Shaping a nanobody against proteasome assembly chaperone 4

The starting design is a 121-residue nanobody that sits across the strands and neighbouring loops of proteasome assembly chaperone 4 from Anoplura, the sucking lice. Every structure and binding outcome here comes from prediction, and nothing has been measured.

The target, possibly one domain of the protein: MDFNKEEIKINPSTIGVYTFTTNVAERQIKFEVLKFKDSIFVWIGEKHMRVFNDLSLSTLFPKTMEPIGTKIMGDQTNLTSSNIANKLSKKLSKPVYVSFNLVDDRLTVAVVNSKLAEEIKNNPQFF

The starting nanobody: QVQLVESGGGLVQAGDSLRLSCAASGLLMPAILMGWFRQAPGREREFVASISAEGSASYGTDSVKGRFAISRDNAKNTMYLQMNSLKPEDTAVYYCAALGVNSSENLRFYWGQGTQVTVSS

Structure prediction before any mutation:
Amino acid sequence: MDFNKEEIKINPSTIGVYTFTTNVAERQIKFEVLKFKDSIFVWIGEKHMRVFNDLSLSTLFPKTMEPIGTKIMGDQTNLTSSNIANKLSKKLSKPVYVSFNLVDDRLTVAVVNSKLAEEIKNNPQFF
Amino acid sequence: QVQLVESGGGLVQAGDSLRLSCAASGLLMPAILMGWFRQAPGREREFVASISAEGSASYGTDSVKGRFAISRDNAKNTMYLQMNSLKPEDTAVYYCAALGVNSSENLRFYWGQGTQVTVSS
């Protein structure tokens, strides 16, 4: 059992809530996944610091199913949330909103992407 | 169905204050995120401020931070932008925006129609 994984509670409405954690060095990173009827929202940040400084949306072109990401809010030169949203949208075949609220670096982004892939593989019902 | 309605815009003098309001309707729950954007003629729309359902606020630039204050009242489904020490450069159409869940249980990003703020010298 992953000690960084928080207990999952499904909202009685049709909105799913899935929370899990991972570590990057000594920092605890929290993921909160909200699953809606036709889309997913993913918040990513430090476990004890709930901030919203960034938001991207990725949708798929209807015919090619290629993702297109749009930065809605945050540093326009930082493509991390758009890139994560594009990967998730392609993988899940649905629109994905991503809010990425970490001081990012290559290690942090690599661990975040790896954990998301692992969780989608092992717990696909929450995505 | 989901509707965001801005109010409180107008013509004021430099140094004045204005308070914008945005009333949201048609959402199943408090919006995950609400915010203000603005667009001056001939310029791209820019982020001004946002606030989460939990009250966490973010601001677009240092010139806005310290002069503008965003808040929300979840019971009234209403968000506010207090704008102090207004400058001619703040002249723009101000748009309310929200990331929220509609009656079909779909997450969408919504825009209001905008309210004009004009600051004369």

Numbering runs sequentially along each chain, with no antibody scheme. The binder's third binding loop, CDR3, lays Leu99, Val101, Leu107 and Phe109 over a patch formed by target Phe36, Phe41, Leu55, Ile72 and Tyr97, while its Arg108 pairs with target Asp38. CDR1 reaches target Ile15, Phe41, Phe52 and Met73, and CDR2 hydrogen-bonds to the target loop from Arg50 to Asn53. Each step makes its swaps in the current lead, the best binder so far, beginning with this one.

Does predicted binding go up, go down or stay flat after R108S and F109P? It goes far down. Binder Ser108 cannot form arginine's salt bridge to target Asp38, and binder Asn106 also leaves that residue. Pro109 touches target Tyr97 but gives up phenylalanine's contacts with target Leu55 and Ile72, along with a backbone hydrogen bond. Either swap could be responsible.

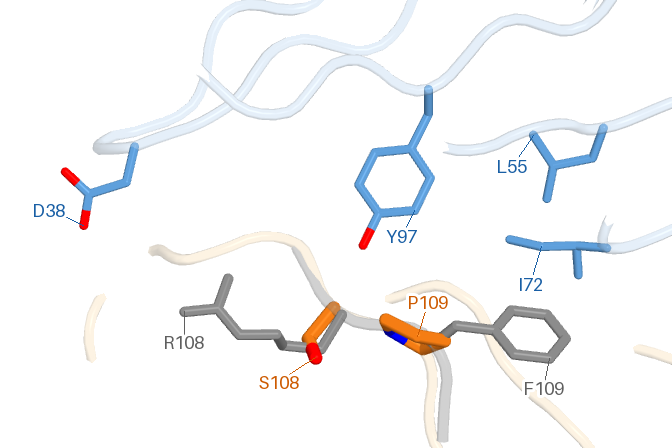
F109P and R108S near target Asp38, Leu55, Ile72 and Tyr97, with old side chains gray, new ones orange and target residues blue. Dashes in these pictures mark polar contacts in a single prediction; some don't hold up in repeat predictions, and the text doesn't count them.

Would a variant with S58Q, L99I and N106E be preferred over the current lead? No, the lead is expected to bind far better. The variant has no reliable placement, so only the old contacts can be read. Binder Ser58 hydrogen-bonds to target Phe52 and Asn53, Leu99 rests on target Phe41, Leu55 and Tyr97, and Asn106 lies against target Asp38. A glutamate beside that aspartate may be repelled.

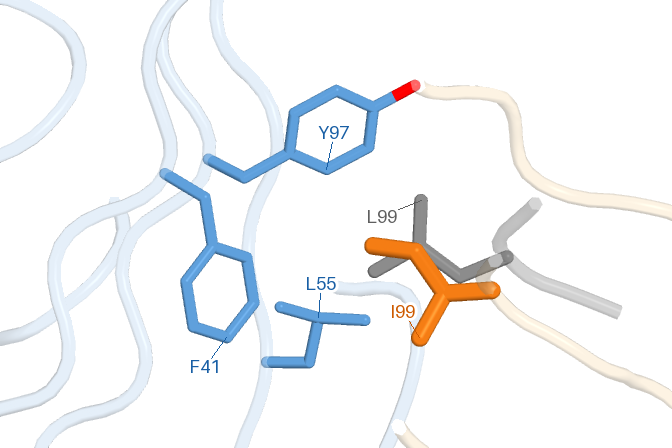
L99I near target Phe41, Leu55 and Tyr97.

With I32L, S56H and L99F, does the binder hold the target more tightly? Yes, it is predicted to bind more tightly, and all three swaps carry forward. Binder Phe99 keeps leucine's partners and also reaches target Phe52, suggesting that the ring fills this aromatic hollow more fully. Binder Leu32 stays on target Phe41, while His56 trades a hydrogen bond to the backbone of target Arg50 for contact with target Val51. Binder Glu105 also gains a salt bridge to target Lys37. The credit belongs to the set.

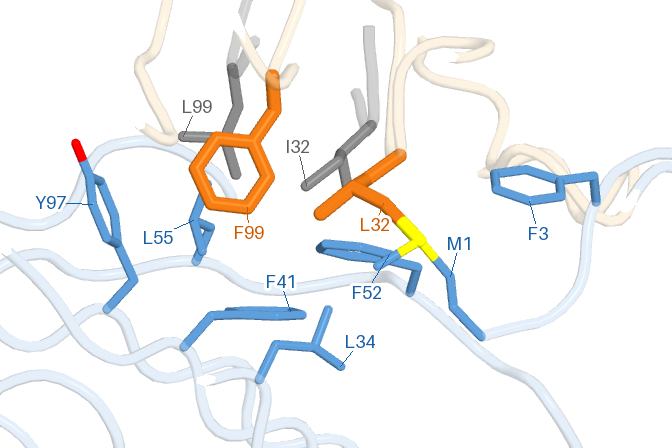
L99F and I32L near target Phe3, Phe41, Phe52, Leu55 and Tyr97.

Would the variant with L32V, V101L and L107R bind the target better or worse than the current lead? Far worse in the prediction, which yields no trustworthy arrangement of the pair. In the lead, binder Leu32 meets target Phe41, Val101 meets target Phe36, and Leu107 lies among both rings and target Tyr97. Putting a charged arginine in that greasy spot is a plausible cost, though the other swaps may contribute.

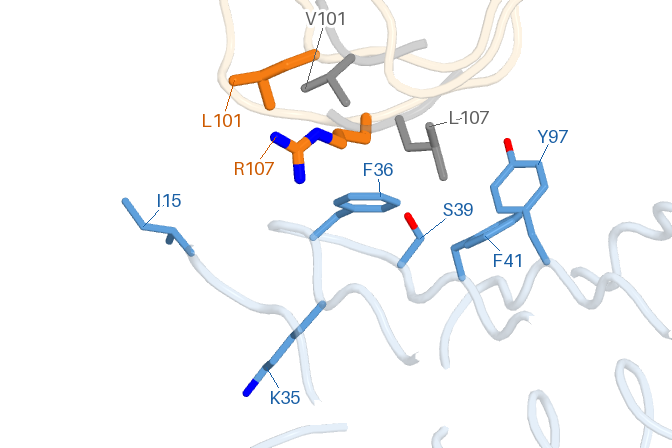
L107R and V101L near target Ile15, Phe36, Phe41 and Tyr97.

Do L107I and F109V disrupt association with the target? No, modelled association improves greatly, and this variant becomes the current lead. Binder Ile107 keeps target Phe36 and Tyr97 but lets go of Phe41, and Val109 keeps target Ile72 but lets go of Leu55. The Glu105 salt bridge also disappears. The gains lie elsewhere: binder Leu32 reaches target Phe3, and framework residues Phe37 and Phe47 reach target Met73 and Gly74, respectively. The compact, branched pair may let the whole nanobody settle more snugly.

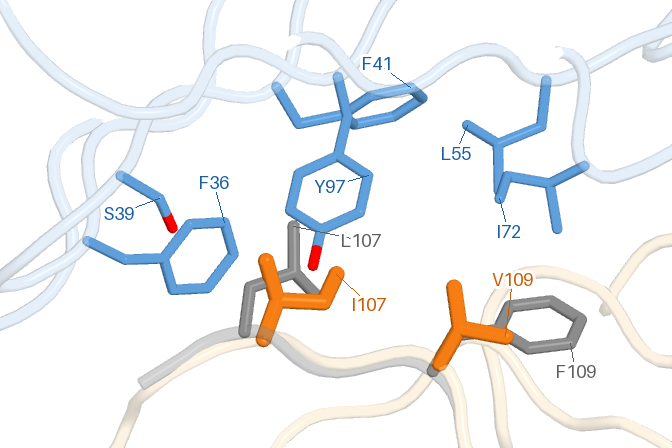
L107I and F109V near target Phe36, Phe41, Leu55, Ile72 and Tyr97.

Is predicted binding up, down or flat after L33D and R108H? Sharply down, with the binder's position left uncertain. Binder Leu33 lies against target Phe52 and Met73, an unpromising home for aspartate's charge. Histidine is shorter than arginine and mostly neutral, so it probably replaces the salt bridge to target Asp38 poorly.

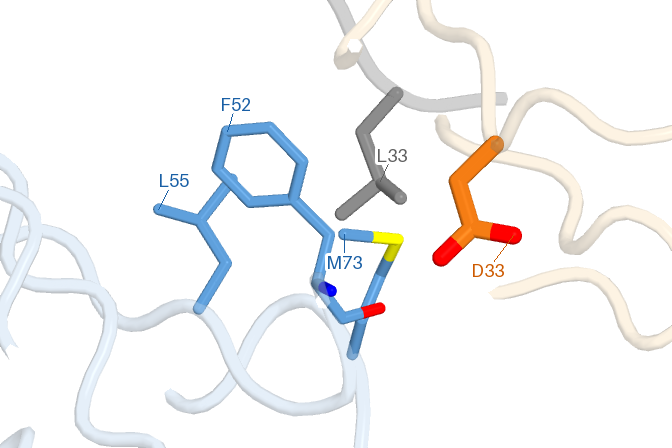
L33D near target Phe52, Leu55 and Met73.

Would L32M, S104G and E105W be preferred for engaging the target? No, the prediction strongly favors the lead. Binder Met32 adds target Ile8 and Phe52 to leucine's partners, and position 104 only grazes target Lys37 either way. Binder Trp105 spreads over target Asn11, Thr14 and Ile15 but lacks glutamate's hydrogen bond to Thr14. Binder Met29, Glu54 and Asn106 lose contact with target Ile10, Met1 and Asp38, respectively, so the added bulk may unsettle the wider fit.

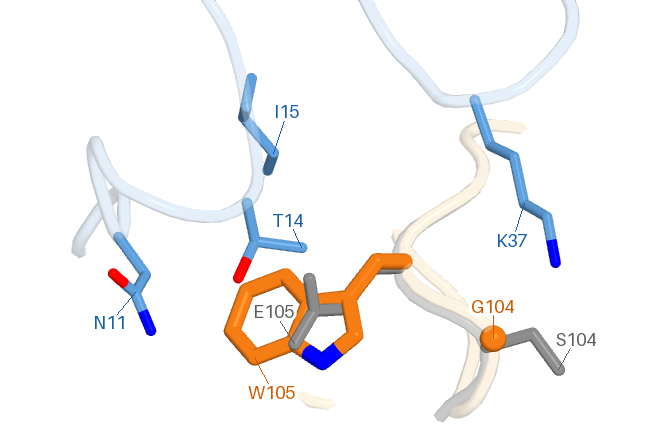
E105W and S104G near target Asn11, Thr14, Ile15 and Lys37.

Does the variant with N106S and V109F bind more tightly than the lead? No, it is expected to bind much less tightly. Binder Asn106 hydrogen-bonds to the backbone of target Lys37 and Asp38, whereas the shorter serine finds no lasting partner. Binder Phe109 regains target Leu55, yet contacts with target Phe3, Phe52 and Gly74 are lost elsewhere. This fits the idea that valine allows better seating, although the missing hydrogen bonds could also explain the drop.

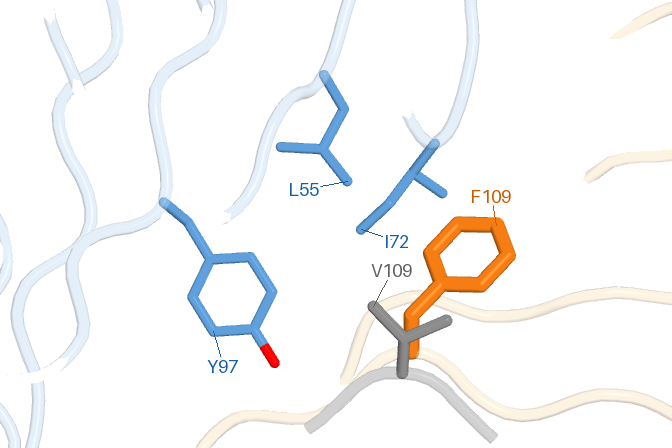
V109F near target Leu55, Ile72 and Tyr97.

Would the variant with L33I, S58W and I107M bind better or worse than the lead? Much worse, by prediction, and no dependable complex emerges. Binder Leu33, on target Phe52 and Met73, and Ile107, on target Phe36 and Tyr97, stay hydrophobic but change shape. Binder Ser58, which only brushes target Asn53, becomes very bulky. Crowding is possible, but the contacts do not identify a cause.

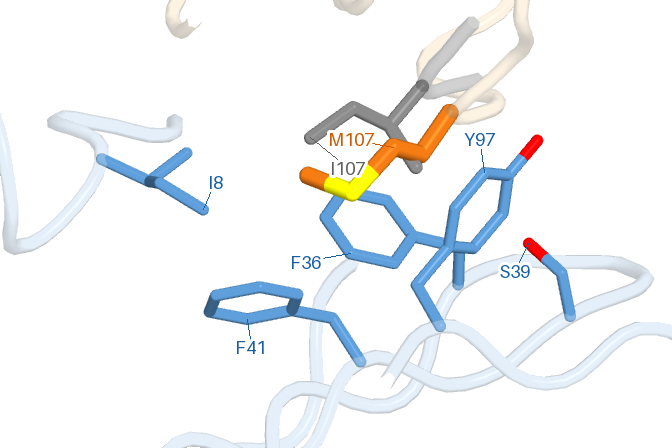
I107M near target Phe36, Phe41 and Tyr97.

Do L32Y, S50L and N106S disrupt association? Yes, severely in the model, which cannot place the binder with confidence. Tyrosine brings a larger, partly polar group to where binder Leu32 meets target Phe3 and Phe41. Leucine may not fit where binder Ser50 skims target Phe52 and Met73. Serine at 106 probably again misses the backbone of target Lys37 and Asp38.

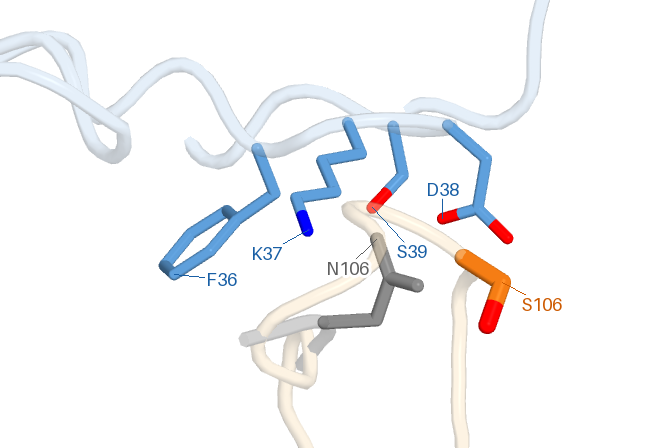
N106S, with the variant laid onto the earlier design's pose, near target Phe36, Lys37, Asp38 and Ser39.

After H56V and F99L, is computed binding up, down or flat? Down by a wide margin. Binder Val56 touches target Arg50 instead of Val51, and Leu99 no longer reaches target Phe52. Binder Ile107 gains contacts, but Leu32 leaves target Phe41, Phe47 leaves target Met73, and Glu105 leaves target Ile15. The ring at 99 may help seat its neighbours, though the swap at 56 clouds that reading.

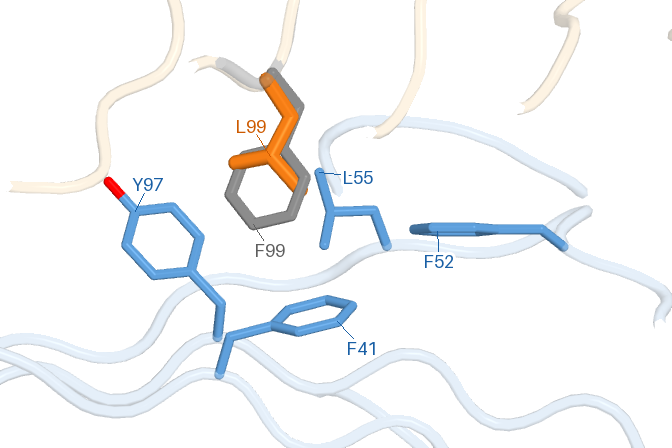
F99L near target Phe41, Phe52, Leu55 and Tyr97.

Would the L32K and L33M variant be preferred over the lead? No, the lead is predicted to bind much better. Binder Lys32 abandons target Phe3 and Phe41 for Phe52, perhaps because its charge suits that hydrophobic spot poorly. Binder Met33 keeps leucine's partners and adds target Asn53 and Asp54, but contacts with target Met1, Ile10 and Asp38 fall away elsewhere.

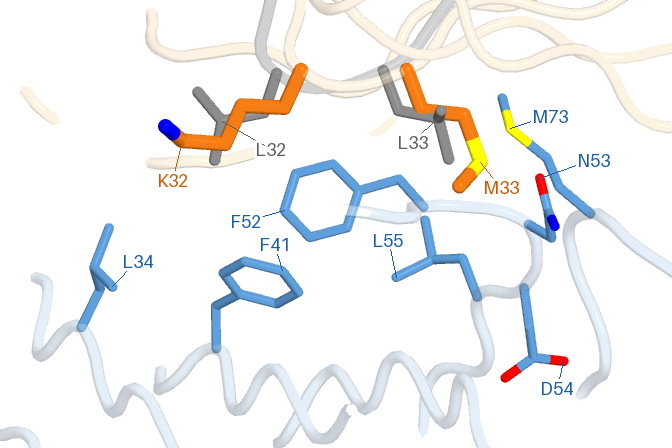
L33M and L32K near target Phe41, Phe52, Asn53, Asp54 and Met73.

Do F99L, S104D and R108K give a tighter hold on the target? No, the modelled hold is far looser. Binder Leu99 again misses target Phe52, and Leu32 again leaves target Phe41. Binder Asp104, like serine, hardly meets target Lys37. Lys108 keeps the positive charge yet forms no salt bridge to target Asp38, suggesting that arginine's reach and forked tip matter.

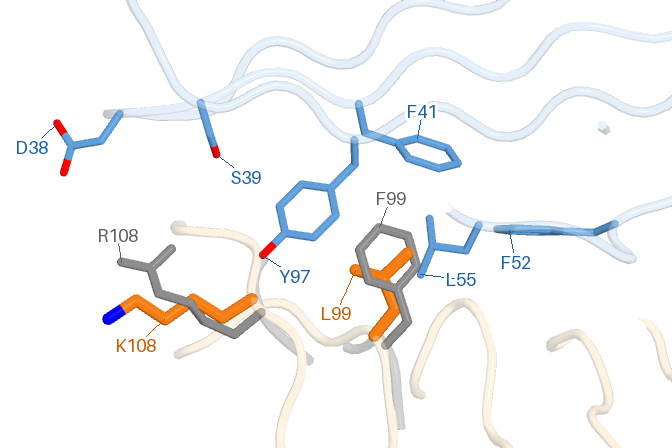
F99L and R108K near target Asp38, Phe41, Phe52, Leu55 and Tyr97.

Would the L33P and F99W variant bind better or worse than the lead? It is predicted to bind far worse, with no convincing docked structure. Proline could distort CDR1 where binder Leu33 meets target Phe52 and Met73. Tryptophan may be too large for the hollow that binder Phe99 occupies. The two effects cannot be separated.

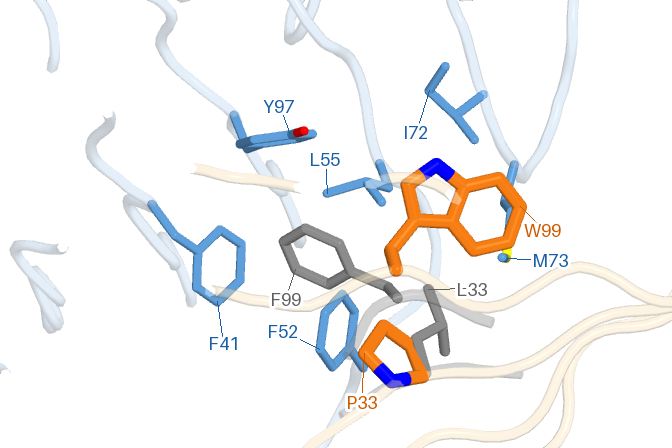
F99W and L33P, with the variant laid onto the earlier design's pose, near target Phe41, Phe52, Leu55, Met73 and Tyr97.

Do S58N, F99Y and R108T disrupt association? Yes, predicted association suffers heavily, and the binder's placement is unresolved. Binder Ser58 has little contact to lose, but tyrosine at 99 brings a hydroxyl into a largely hydrophobic hollow, and threonine at 108 cannot form a salt bridge to target Asp38. These are likely costs, though neither is tested alone.

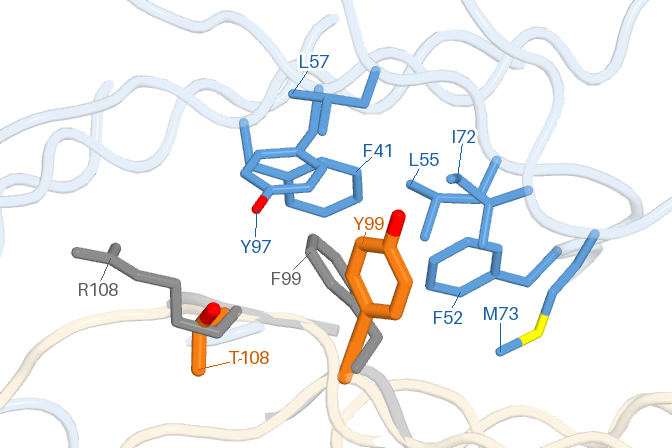
F99Y and R108T, with the variant laid onto the earlier design's pose, near target Phe41, Phe52, Leu55 and Tyr97.

The best design overall carries I32L, S56H, L99F, L107I and F109V. It is predicted to bind far better than the start, and its interface is modelled with confidence.

Its sequence: QVQLVESGGGLVQAGDSLRLSCAASGLLMPALLMGWFRQAPGREREFVASISAEGHASYGTDSVKGRFAISRDNAKNTMYLQMNSLKPEDTAVYYCAAFGVNSSENIRVYWGQGTQVTVSS

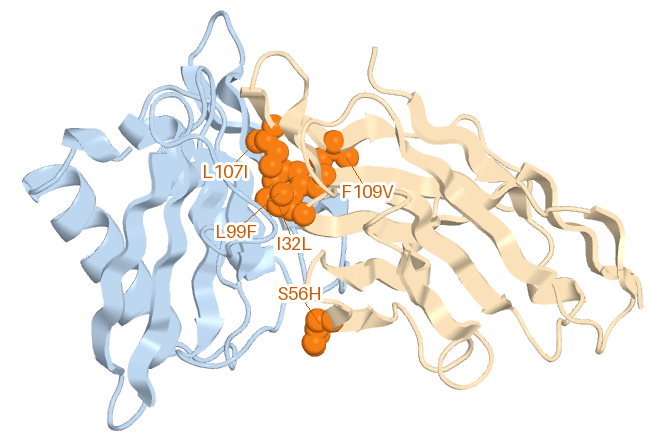
The whole final complex, with the target pale blue, the binder pale orange and side chains that differ from the start as orange spheres.

Because every step combines swaps, advice on single positions is an inference. The predictions favor a closely fitted hydrophobic centre, with binder Phe99 among target Phe41, Phe52, Leu55 and Tyr97. Around it they favor leucine at 32 for target Phe3 and Phe41, and leucine at 33 for target Phe52 and Met73. Compact, branched Val101, Ile107 and Val109 cover target Phe36, Tyr97 and Ile72, while framework Phe37 and Phe47 meet target Met73.

At the polar rim, the predictions favor binder Arg108 for target Asp38, Asn106 for the backbone of target Lys37 and Asp38, and Glu105 for target Thr14, with His56 resting on target Val51. They disfavor variants that put charge at 32, 33 or 107, replace Phe99, or give up Asn106 or Arg108. They also warn against adding bulk just to touch more of the target, since local gains repeatedly come with losses elsewhere in the interface.